Biochemist: The target is a HigB family toxin of a type II toxin-antitoxin system from Cyanobacteriota: MHLITRPRLLEDAEGFPKDIQKEVRAWCSVVKKAEWQCLDDIRSTYSRSVDKVGNFLVFNIKTCRLIVGFNYESQTLYYKYFLTHDEYDQEEWKNDPYFKKVEKE

The starting antibody Fv, numbered sequentially along its heavy (HC) and light (LC) chains, is: VH: EVQLVQSGAEVKKPGESLKISCKGSGYTDERDFIAWVRQMPGKGLEWMGMIYLDVSETRYSPSFQGQVTISADKSITTAYLQWSSLKASDTAMYYCARTGFLPFSGLQYWGQGTLVTVSS VL: DIVMTQTPLSSPVTLGQPASISCRSSQSLYEGFGPTRFSWLQQRPGQPPRLLIYKVSTRASGVPDRFSGSGAGTDFTLKISRVEAEDVGVYYCMQHNHRPYTFGGGTKVEIK

Modelled complex:
Amino acid sequence: MHLITRPRLLEDAEGFPKDIQKEVRAWCSVVKKAEWQCLDDIRSTYSRSVDKVGNFLVFNIKTCRLIVGFNYESQTLYYKYFLTHDEYDQEEWKNDPYFKKVEKE
Amino acid sequence: EVQLVQSGAEVKKPGESLKISCKGSGYTDERDFIAWVRQMPGKGLEWMGMIYLDVSETRYSPSFQGQVTISADKSITTAYLQWSSLKASDTAMYYCARTGFLPFSGLQYWGQGTLVTVSS
Amino acid sequence: DIVMTQTPLSSPVTLGQPASISCRSSQSLYEGFGPTRFSWLQQRPGQPPRLLIYKVSTRASGVPDRFSGSGAGTDFTLKISRVEAEDVGVYYCMQHNHRPYTFGGGTKVEIK
Repeated sequence: MHLITRPRLLEDAEGFPKDIQKEVRAWCSVVKKAEWQCLDDIRSTYSRSVDKVGNFLVFNIKTCRLIVGFNYESQTLYYKYFLTHDEYDQEEWKNDPYFKKVEKE
Repeated sequence: EVQLVQSGAEVKKPGESLKISCKGSGYTDERDFIAWVRQMPGKGLEWMGMIYLDVSETRYSPSFQGQVTISADKSITTAYLQWSSLKASDTAMYYCARTGFLPFSGLQYWGQGTLVTVSS
Repeated sequence: DIVMTQTPLSSPVTLGQPASISCRSSQSLYEGFGPTRFSWLQQRPGQPPRLLIYKVSTRASGVPDRFSGSGAGTDFTLKISRVEAEDVGVYYCMQHNHRPYTFGGGTKVEIK
């Protein structure tokens, strides 16, 4: 799948410890090779470290949360947020218009 | 509540060293950074660089790389801006600033500024 | 470096009338589908800068609804629907999409 954009995600991860940055790079490599068609496909690799919350996929990256939009038809993930545990728990990311956006039909 | 308190105004001569501080209070998280912004008299704002507090990693604007040193002491939530040899052209107001809760919220919190005057 | 160009440089406005400030970036600030990292700052006389608007159009806490932001890509606008005496100051656009982060040259809003 394509990630829009990998450079932005890597830059947003710069302030985090090196082990978290390494996990982000590993996640990017998995995504590049993946051809996921549904959440169950993703869970075959990430098990309970991924969930769908609203219109987003939320991945656990160590103590952090990687939040992406997705389109299986175009095989694209859209990087939205990379958050600490505390930032994620404040739920400000749920104010993103795409979180509650109703899919066309 | 997030607050940024800067050290007091400084009057210096060319060639002297200086270290000014910006102490944060309120909350911190792993990716918090402190940015330094220069405002020359009667001029606009210039981003000098920043430091990620948790990992003590700096990023400089190319215009300021090698001209200043940005550092931090995480244990007291304080960032520093330092000159080894001041020039008259370093006369300016220096602000520290910090992001809001999310990385895309810009520079939400600002210190009161530190006026640095460099004259012979 | 991304150059941020503001117009006008000075905006004298009659009290209670609208003001409009434009900012153009030398490169697109498009982030795919992530938030656009574009902000407006206000600097009142003798005060530090204050965040007004982030993500192009989201008002910061405590900012009156007479301030609105719009734009996309390279072109952004700050509007003040009814200028009040407290709105006097210099307004800066800022991008923090690519380092170094850069500001516009400023627009002075004043009452005529």

Structural biologist: All structures and binding changes here are computed predictions, not laboratory measurements.

Biochemist: LC Phe33 rests against target Tyr78 and makes a backbone hydrogen bond to Lys80. Does arginine in its place improve binding?

Structural biologist: No, predicted binding is far worse. No reliable pose emerges, so the contacts cannot tell us why. The starting design remains the parent.

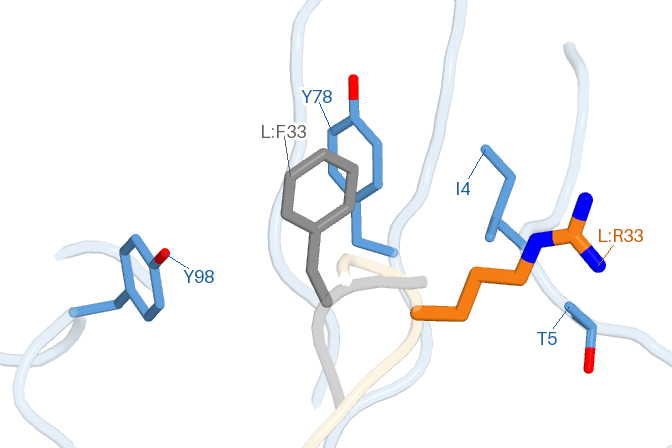
Arginine (orange) in place of LC Phe33 (gray), overlaid on the parent's pose, with target Ile4, Thr5, Tyr78 and Tyr98 in blue. Throughout, dashed lines are the polar contacts of just the one model drawn; the text goes by what most predictions agree on, which may be fewer bonds.

Biochemist: Take methionine in place of LC Phe33, beside target Tyr78, and tyrosine in place of LC Arg99, which forms salt bridges with target Glu11 and Glu14. True or false: this variant outperforms the parent.

Structural biologist: False, it is predicted to underperform badly, with no dependable pose. Losing the salt bridges is a plausible cause, but the substitutions cannot be separated.

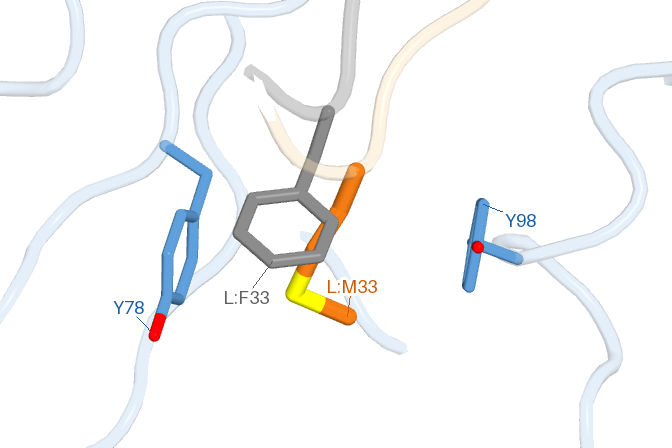
Methionine in place of LC Phe33, overlaid on the parent's pose near target Tyr78 and Tyr98.

Biochemist: LC Gly34 grazes target Tyr79 and Lys80, while LC Asn97 hydrogen-bonds to target Arg8. How do leucine in place of Gly34 and glutamine in place of Asn97 alter recognition?

Structural biologist: Predicted recognition improves, and this becomes the parent. LC Leu34 lies against target Arg8, Tyr79 and Lys80, while LC Gln97 keeps only the backbone bond to Arg8. Leucine may fill space that glycine leaves empty, though either substitution could contribute.

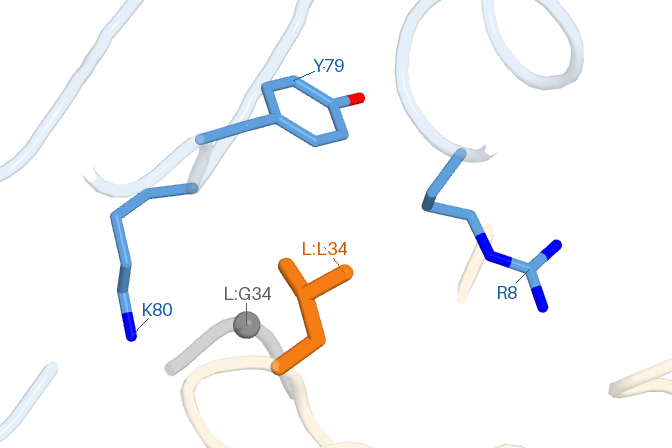
Leucine in place of LC Gly34, with target Arg8, Tyr79 and Lys80.

Biochemist: In this parent, LC Phe33 touches target Tyr98 as well as Tyr78 and Lys80. Does arginine in its place weaken the interaction?

Structural biologist: Yes, the modelled interaction weakens sharply. The pose is again uncertain, so the newly adopted substitutions seem insufficient to accommodate arginine.

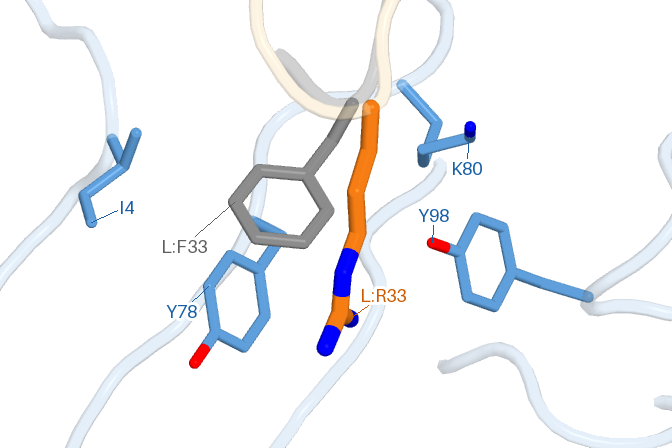
Arginine in place of LC Phe33, overlaid on the parent's pose near target Ile4, Tyr78, Lys80 and Tyr98.

Biochemist: HC Tyr52 hydrogen-bonds to target Glu14 and leans on it and Gly15. What does asparagine there do to affinity, together with methionine in place of LC Leu34, which contacts target Arg8, Tyr79 and Lys80?

Structural biologist: Predicted affinity holds steady, and the parent stays. HC Asn52 hydrogen-bonds to the backbone of target Glu14 and Phe16, and LC Met34 keeps Tyr79 and Lys80 but loses Arg8. HC Glu30 gains contacts with target Ile20, Thr63 and Cys64, while HC Val55 leaves Gly15. The gains and losses may cancel.

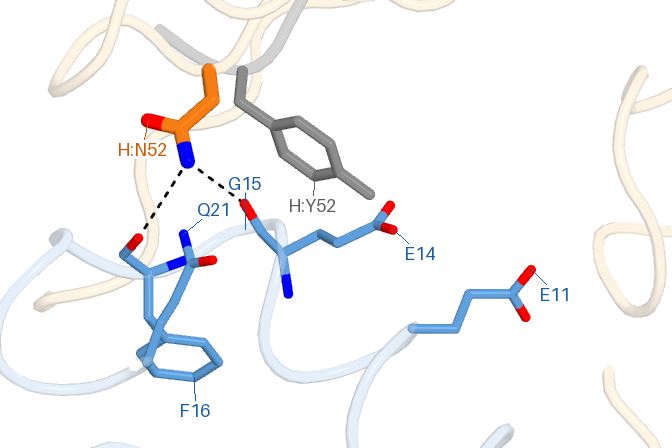
Asparagine in place of HC Tyr52, with target Glu14, Gly15 and Phe16.

Biochemist: Does binding improve with glutamate in place of HC Tyr52, against target Glu14 and Gly15, and glutamine in place of LC Phe33, against target Tyr78 and Tyr98?

Structural biologist: No, computed binding is much worse, and the antibody has no convincing placement. Glutamate might repel target Glu14, and glutamine might pack poorly, but neither is tested alone.

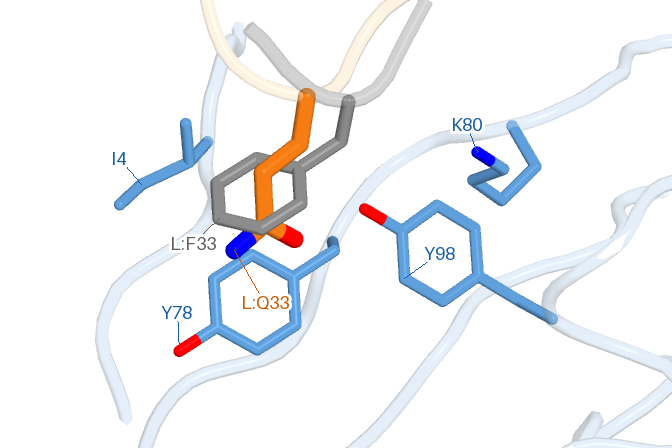
Glutamine in place of LC Phe33, with target Ile4, Tyr78, Lys80 and Tyr98.

Biochemist: HC Asp29 touches target Thr84 and sits near the similarly charged Glu87. True or false: serine there, plus arginine in place of LC Phe33 against the target's tyrosines, outperforms the parent.

Structural biologist: True, it is predicted to bind better, and both substitutions carry forward. LC Arg33 preserves the packing against target Tyr78 and Tyr98 and the backbone bond to Lys80. HC Ser29 only brushes target Thr84 and Glu87. Since arginine alone does badly in the same parent, serine makes the difference, probably by relieving repulsion from Glu87.

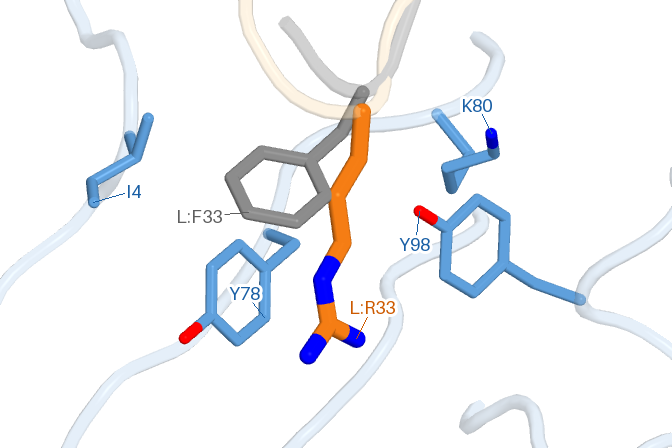
Arginine in place of LC Phe33, with target Ile4, Tyr78, Lys80 and Tyr98.

Biochemist: LC Arg37 forms a salt bridge with target Asp12 and lies against Arg8 despite their shared charge. How does recognition change with tryptophan there and threonine in place of HC Tyr52, the partner of target Glu14?

Structural biologist: Predicted recognition worsens greatly, leaving no trustworthy pose. The lost salt bridge, tryptophan's bulk or threonine's shorter reach could each be responsible.

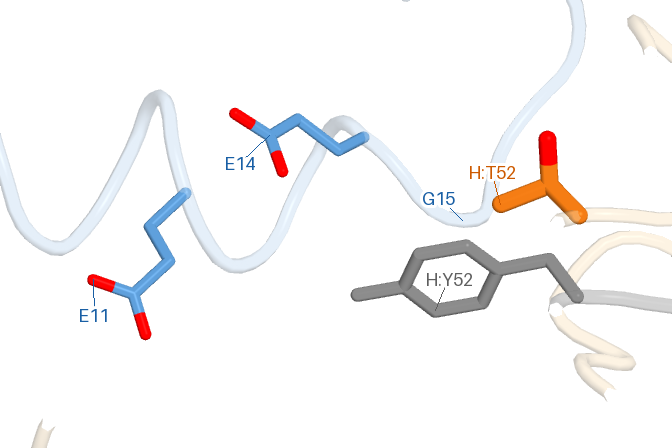
Threonine in place of HC Tyr52, with target Glu11, Glu14 and Gly15.

Biochemist: HC Pro103, in the third heavy-chain binding loop, has no consistent target contact. Does leucine in its place weaken the interaction?

Structural biologist: No, the modelled interaction tightens, making this the parent. Leucine has no lasting contact either, so direct contacts do not explain the gain. Removing proline's backbone constraint may let the loop settle more favorably.

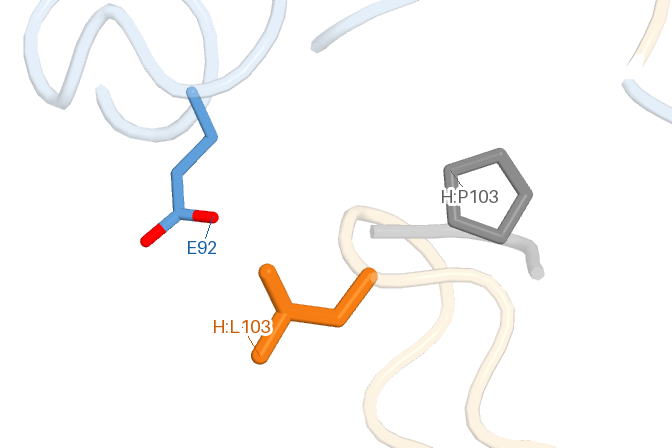
Leucine in place of HC Pro103 near target Glu92, with the earlier binder overlaid on the new pose.

Biochemist: What happens to affinity with leucine in place of HC Tyr27, which lacks a stable target contact, and tryptophan in place of LC Arg37, the partner of target Asp12?

Structural biologist: Predicted affinity falls steeply, and the pose is unresolved. Both variants carrying LC Trp37 fare badly, which casts suspicion on it without isolating it.

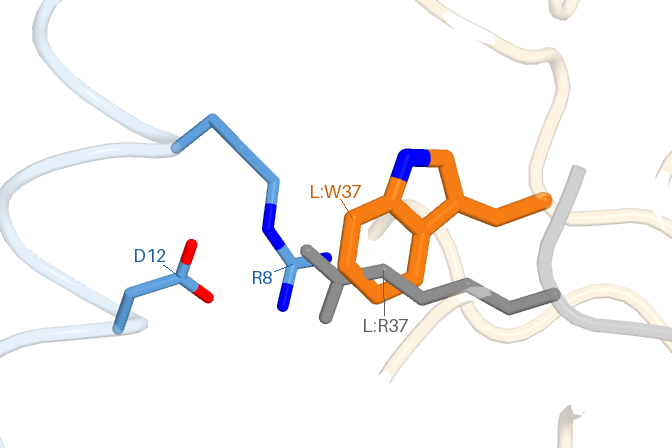
Tryptophan in place of LC Arg37, with target Arg8 and Asp12.

Biochemist: HC Leu102 sits against target Leu83, and HC Phe104 against target Tyr81. Do arginine in place of Leu102 and glutamate in place of Phe104 improve binding?

Structural biologist: No, predicted binding is far worse. HC Arg102 merely skims target Glu92, and HC Glu104 finds no steady partner. LC Arg33 gains a salt bridge to target Glu103, and a backbone bond to target Arg8 passes from LC Gln97 to LC Pro35. The charged side chains probably suit this hydrophobic stretch of strand poorly.

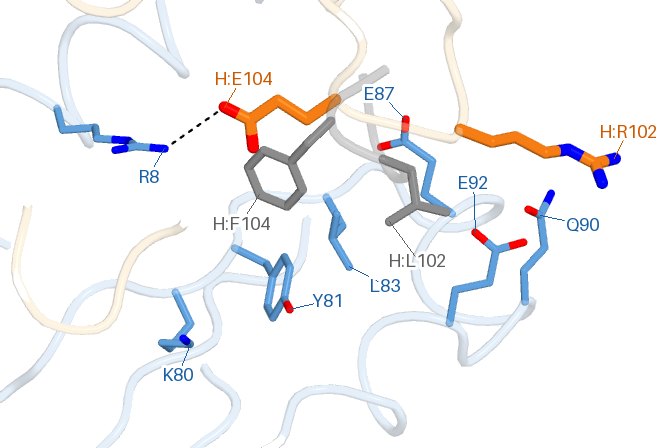
Arginine in place of HC Leu102 and glutamate in place of HC Phe104, with target Tyr81, Leu83 and Glu92.

Biochemist: True or false: glutamine alone in place of LC Arg37, beside target Arg8 and Asp12, outperforms the parent.

Structural biologist: False, it is expected to bind far less well. Glutamine hardly reaches Arg8, and the Asp12 salt bridge disappears. HC Ser29 also loses a hydrogen bond it makes to target Glu87 in this parent, and new HC packing against target Pro17, Leu83 and Glu87 does not compensate. The salt bridge apparently outweighs any repulsion from Arg8.

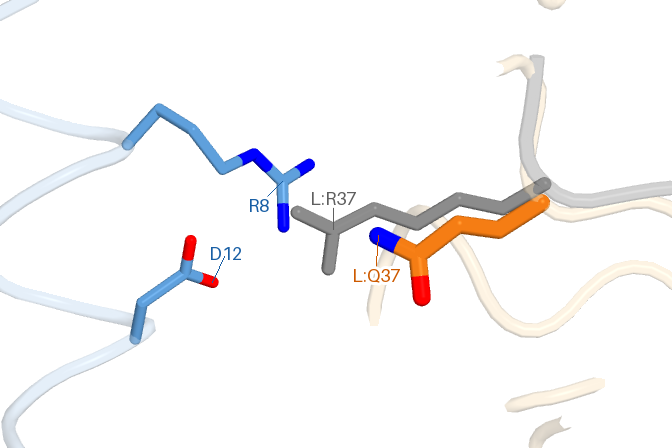
Glutamine in place of LC Arg37, with target Arg8 and Asp12.

Biochemist: How is recognition altered by tryptophan in place of HC Phe104, against target Tyr81, and alanine in place of LC Arg33, which contacts target Tyr78, Lys80 and Tyr98?

Structural biologist: Predicted recognition worsens. Tryptophan still meets Tyr81, and HC Phe101 picks up target Gln90, but alanine retains only Tyr78. Losing Tyr98 and the Lys80 bond may be the cost, though tryptophan could share the blame.

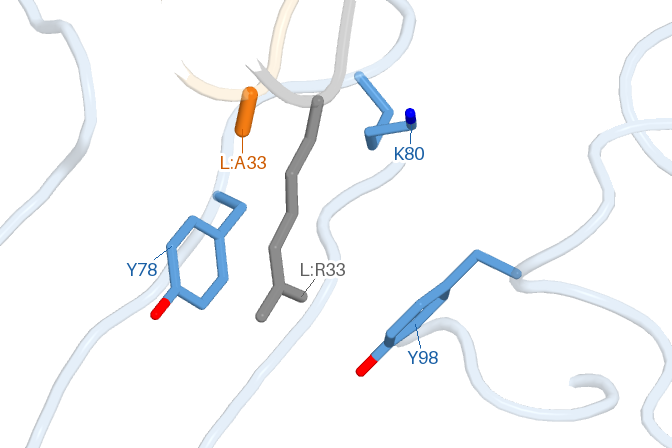
Alanine in place of LC Arg33, with target Tyr78, Lys80 and Tyr98.

Biochemist: Consider tyrosine in place of HC Asp54, which grazes target Gly15 and Pro17, with serine in place of HC Leu102, against target Leu83. Does the interaction weaken?

Structural biologist: No, the computed interaction is essentially unaffected, and the parent stays. HC Ser102 gives up Leu83 and just brushes target Glu92, and HC Ser29 loses its bond to Glu87. HC Tyr54 and HC Glu30 now press against target Pro17, perhaps offsetting those losses.

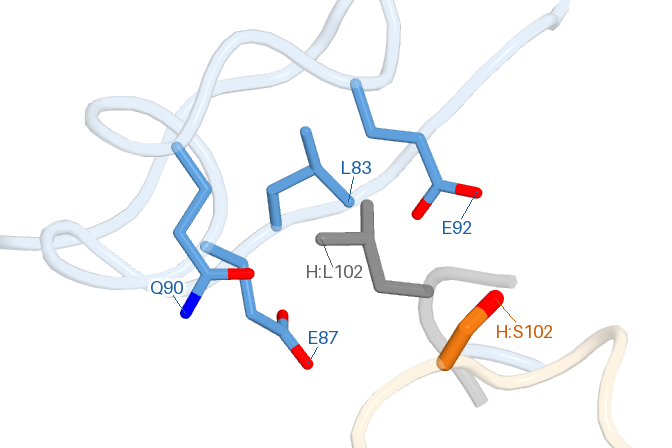
Serine in place of HC Leu102, with target Leu83, Glu87, Gln90 and Glu92.

Biochemist: LC Arg33 lies along target Tyr78 and Tyr98, with a backbone bond to Lys80. What does glycine in its place do to affinity?

Structural biologist: It lowers predicted affinity. Only a faint touch on Lys80 remains, although HC Phe101 gains target Gln90. A substantial side chain probably both covers the tyrosines and steadies the backbone for its hydrogen bond.

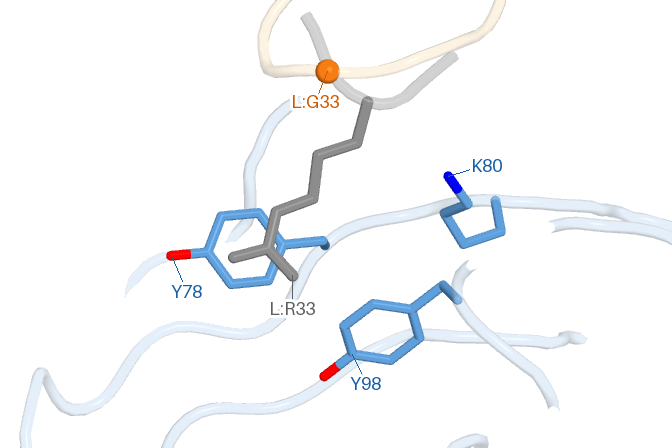
Glycine in place of LC Arg33, with target Tyr78, Lys80 and Tyr98.

Biochemist: Which design is best overall?

Structural biologist: The one carrying HC Ser29 and Leu103 with LC Arg33, Leu34 and Gln97. It has a confidently modelled interface and is predicted to bind far better than the starting design: VH: EVQLVQSGAEVKKPGESLKISCKGSGYTSERDFIAWVRQMPGKGLEWMGMIYLDVSETRYSPSFQGQVTISADKSITTAYLQWSSLKASDTAMYYCARTGFLLFSGLQYWGQGTLVTVSS VL: DIVMTQTPLSSPVTLGQPASISCRSSQSLYEGRLPTRFSWLQQRPGQPPRLLIYKVSTRASGVPDRFSGSGAGTDFTLKISRVEAEDVGVYYCMQHQHRPYTFGGGTKVEIK

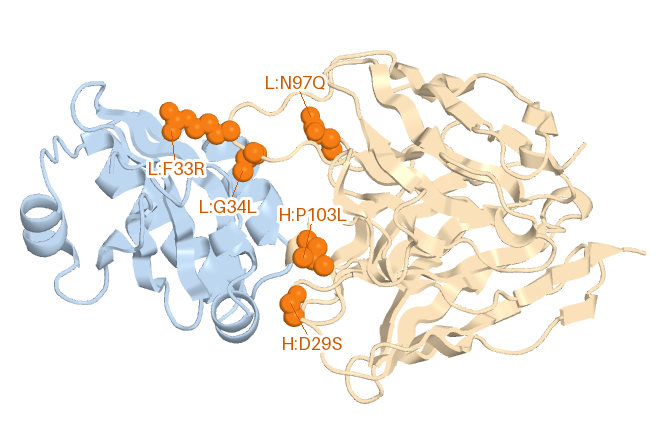
The final complex, with the target pale blue, the binder pale orange and side chains that differ from the start as orange spheres.

Biochemist: What does this target want from a binder?

Structural biologist: The predictions favor complementary charges on its helices: LC Arg37 for target Asp12, LC Arg99 for Glu11 and Glu14, HC Arg59 for Glu14, HC Arg31 for Glu87, and LC Glu31 for Arg8. Of these, only LC Arg37 is tested alone. Near target Glu87, they prefer neutral serine to aspartate at HC position 29.

On the target's strands they favor packing, with LC Leu34 at Tyr79 and Lys80, an aromatic HC residue 104 at Tyr81, and HC Leu102 at Leu83, though that contact appears tradeable. LC position 33 suits a large side chain against target Tyr78 and Tyr98, with arginine succeeding only alongside HC Ser29. HC position 52 suits a hydrogen-bond donor for target Glu14, and leucine beats proline at HC position 103.

They argue against replacing LC Arg37, shrinking LC residue 33, charging HC positions 102 and 104 together, and placing acidic side chains beside the target's glutamates.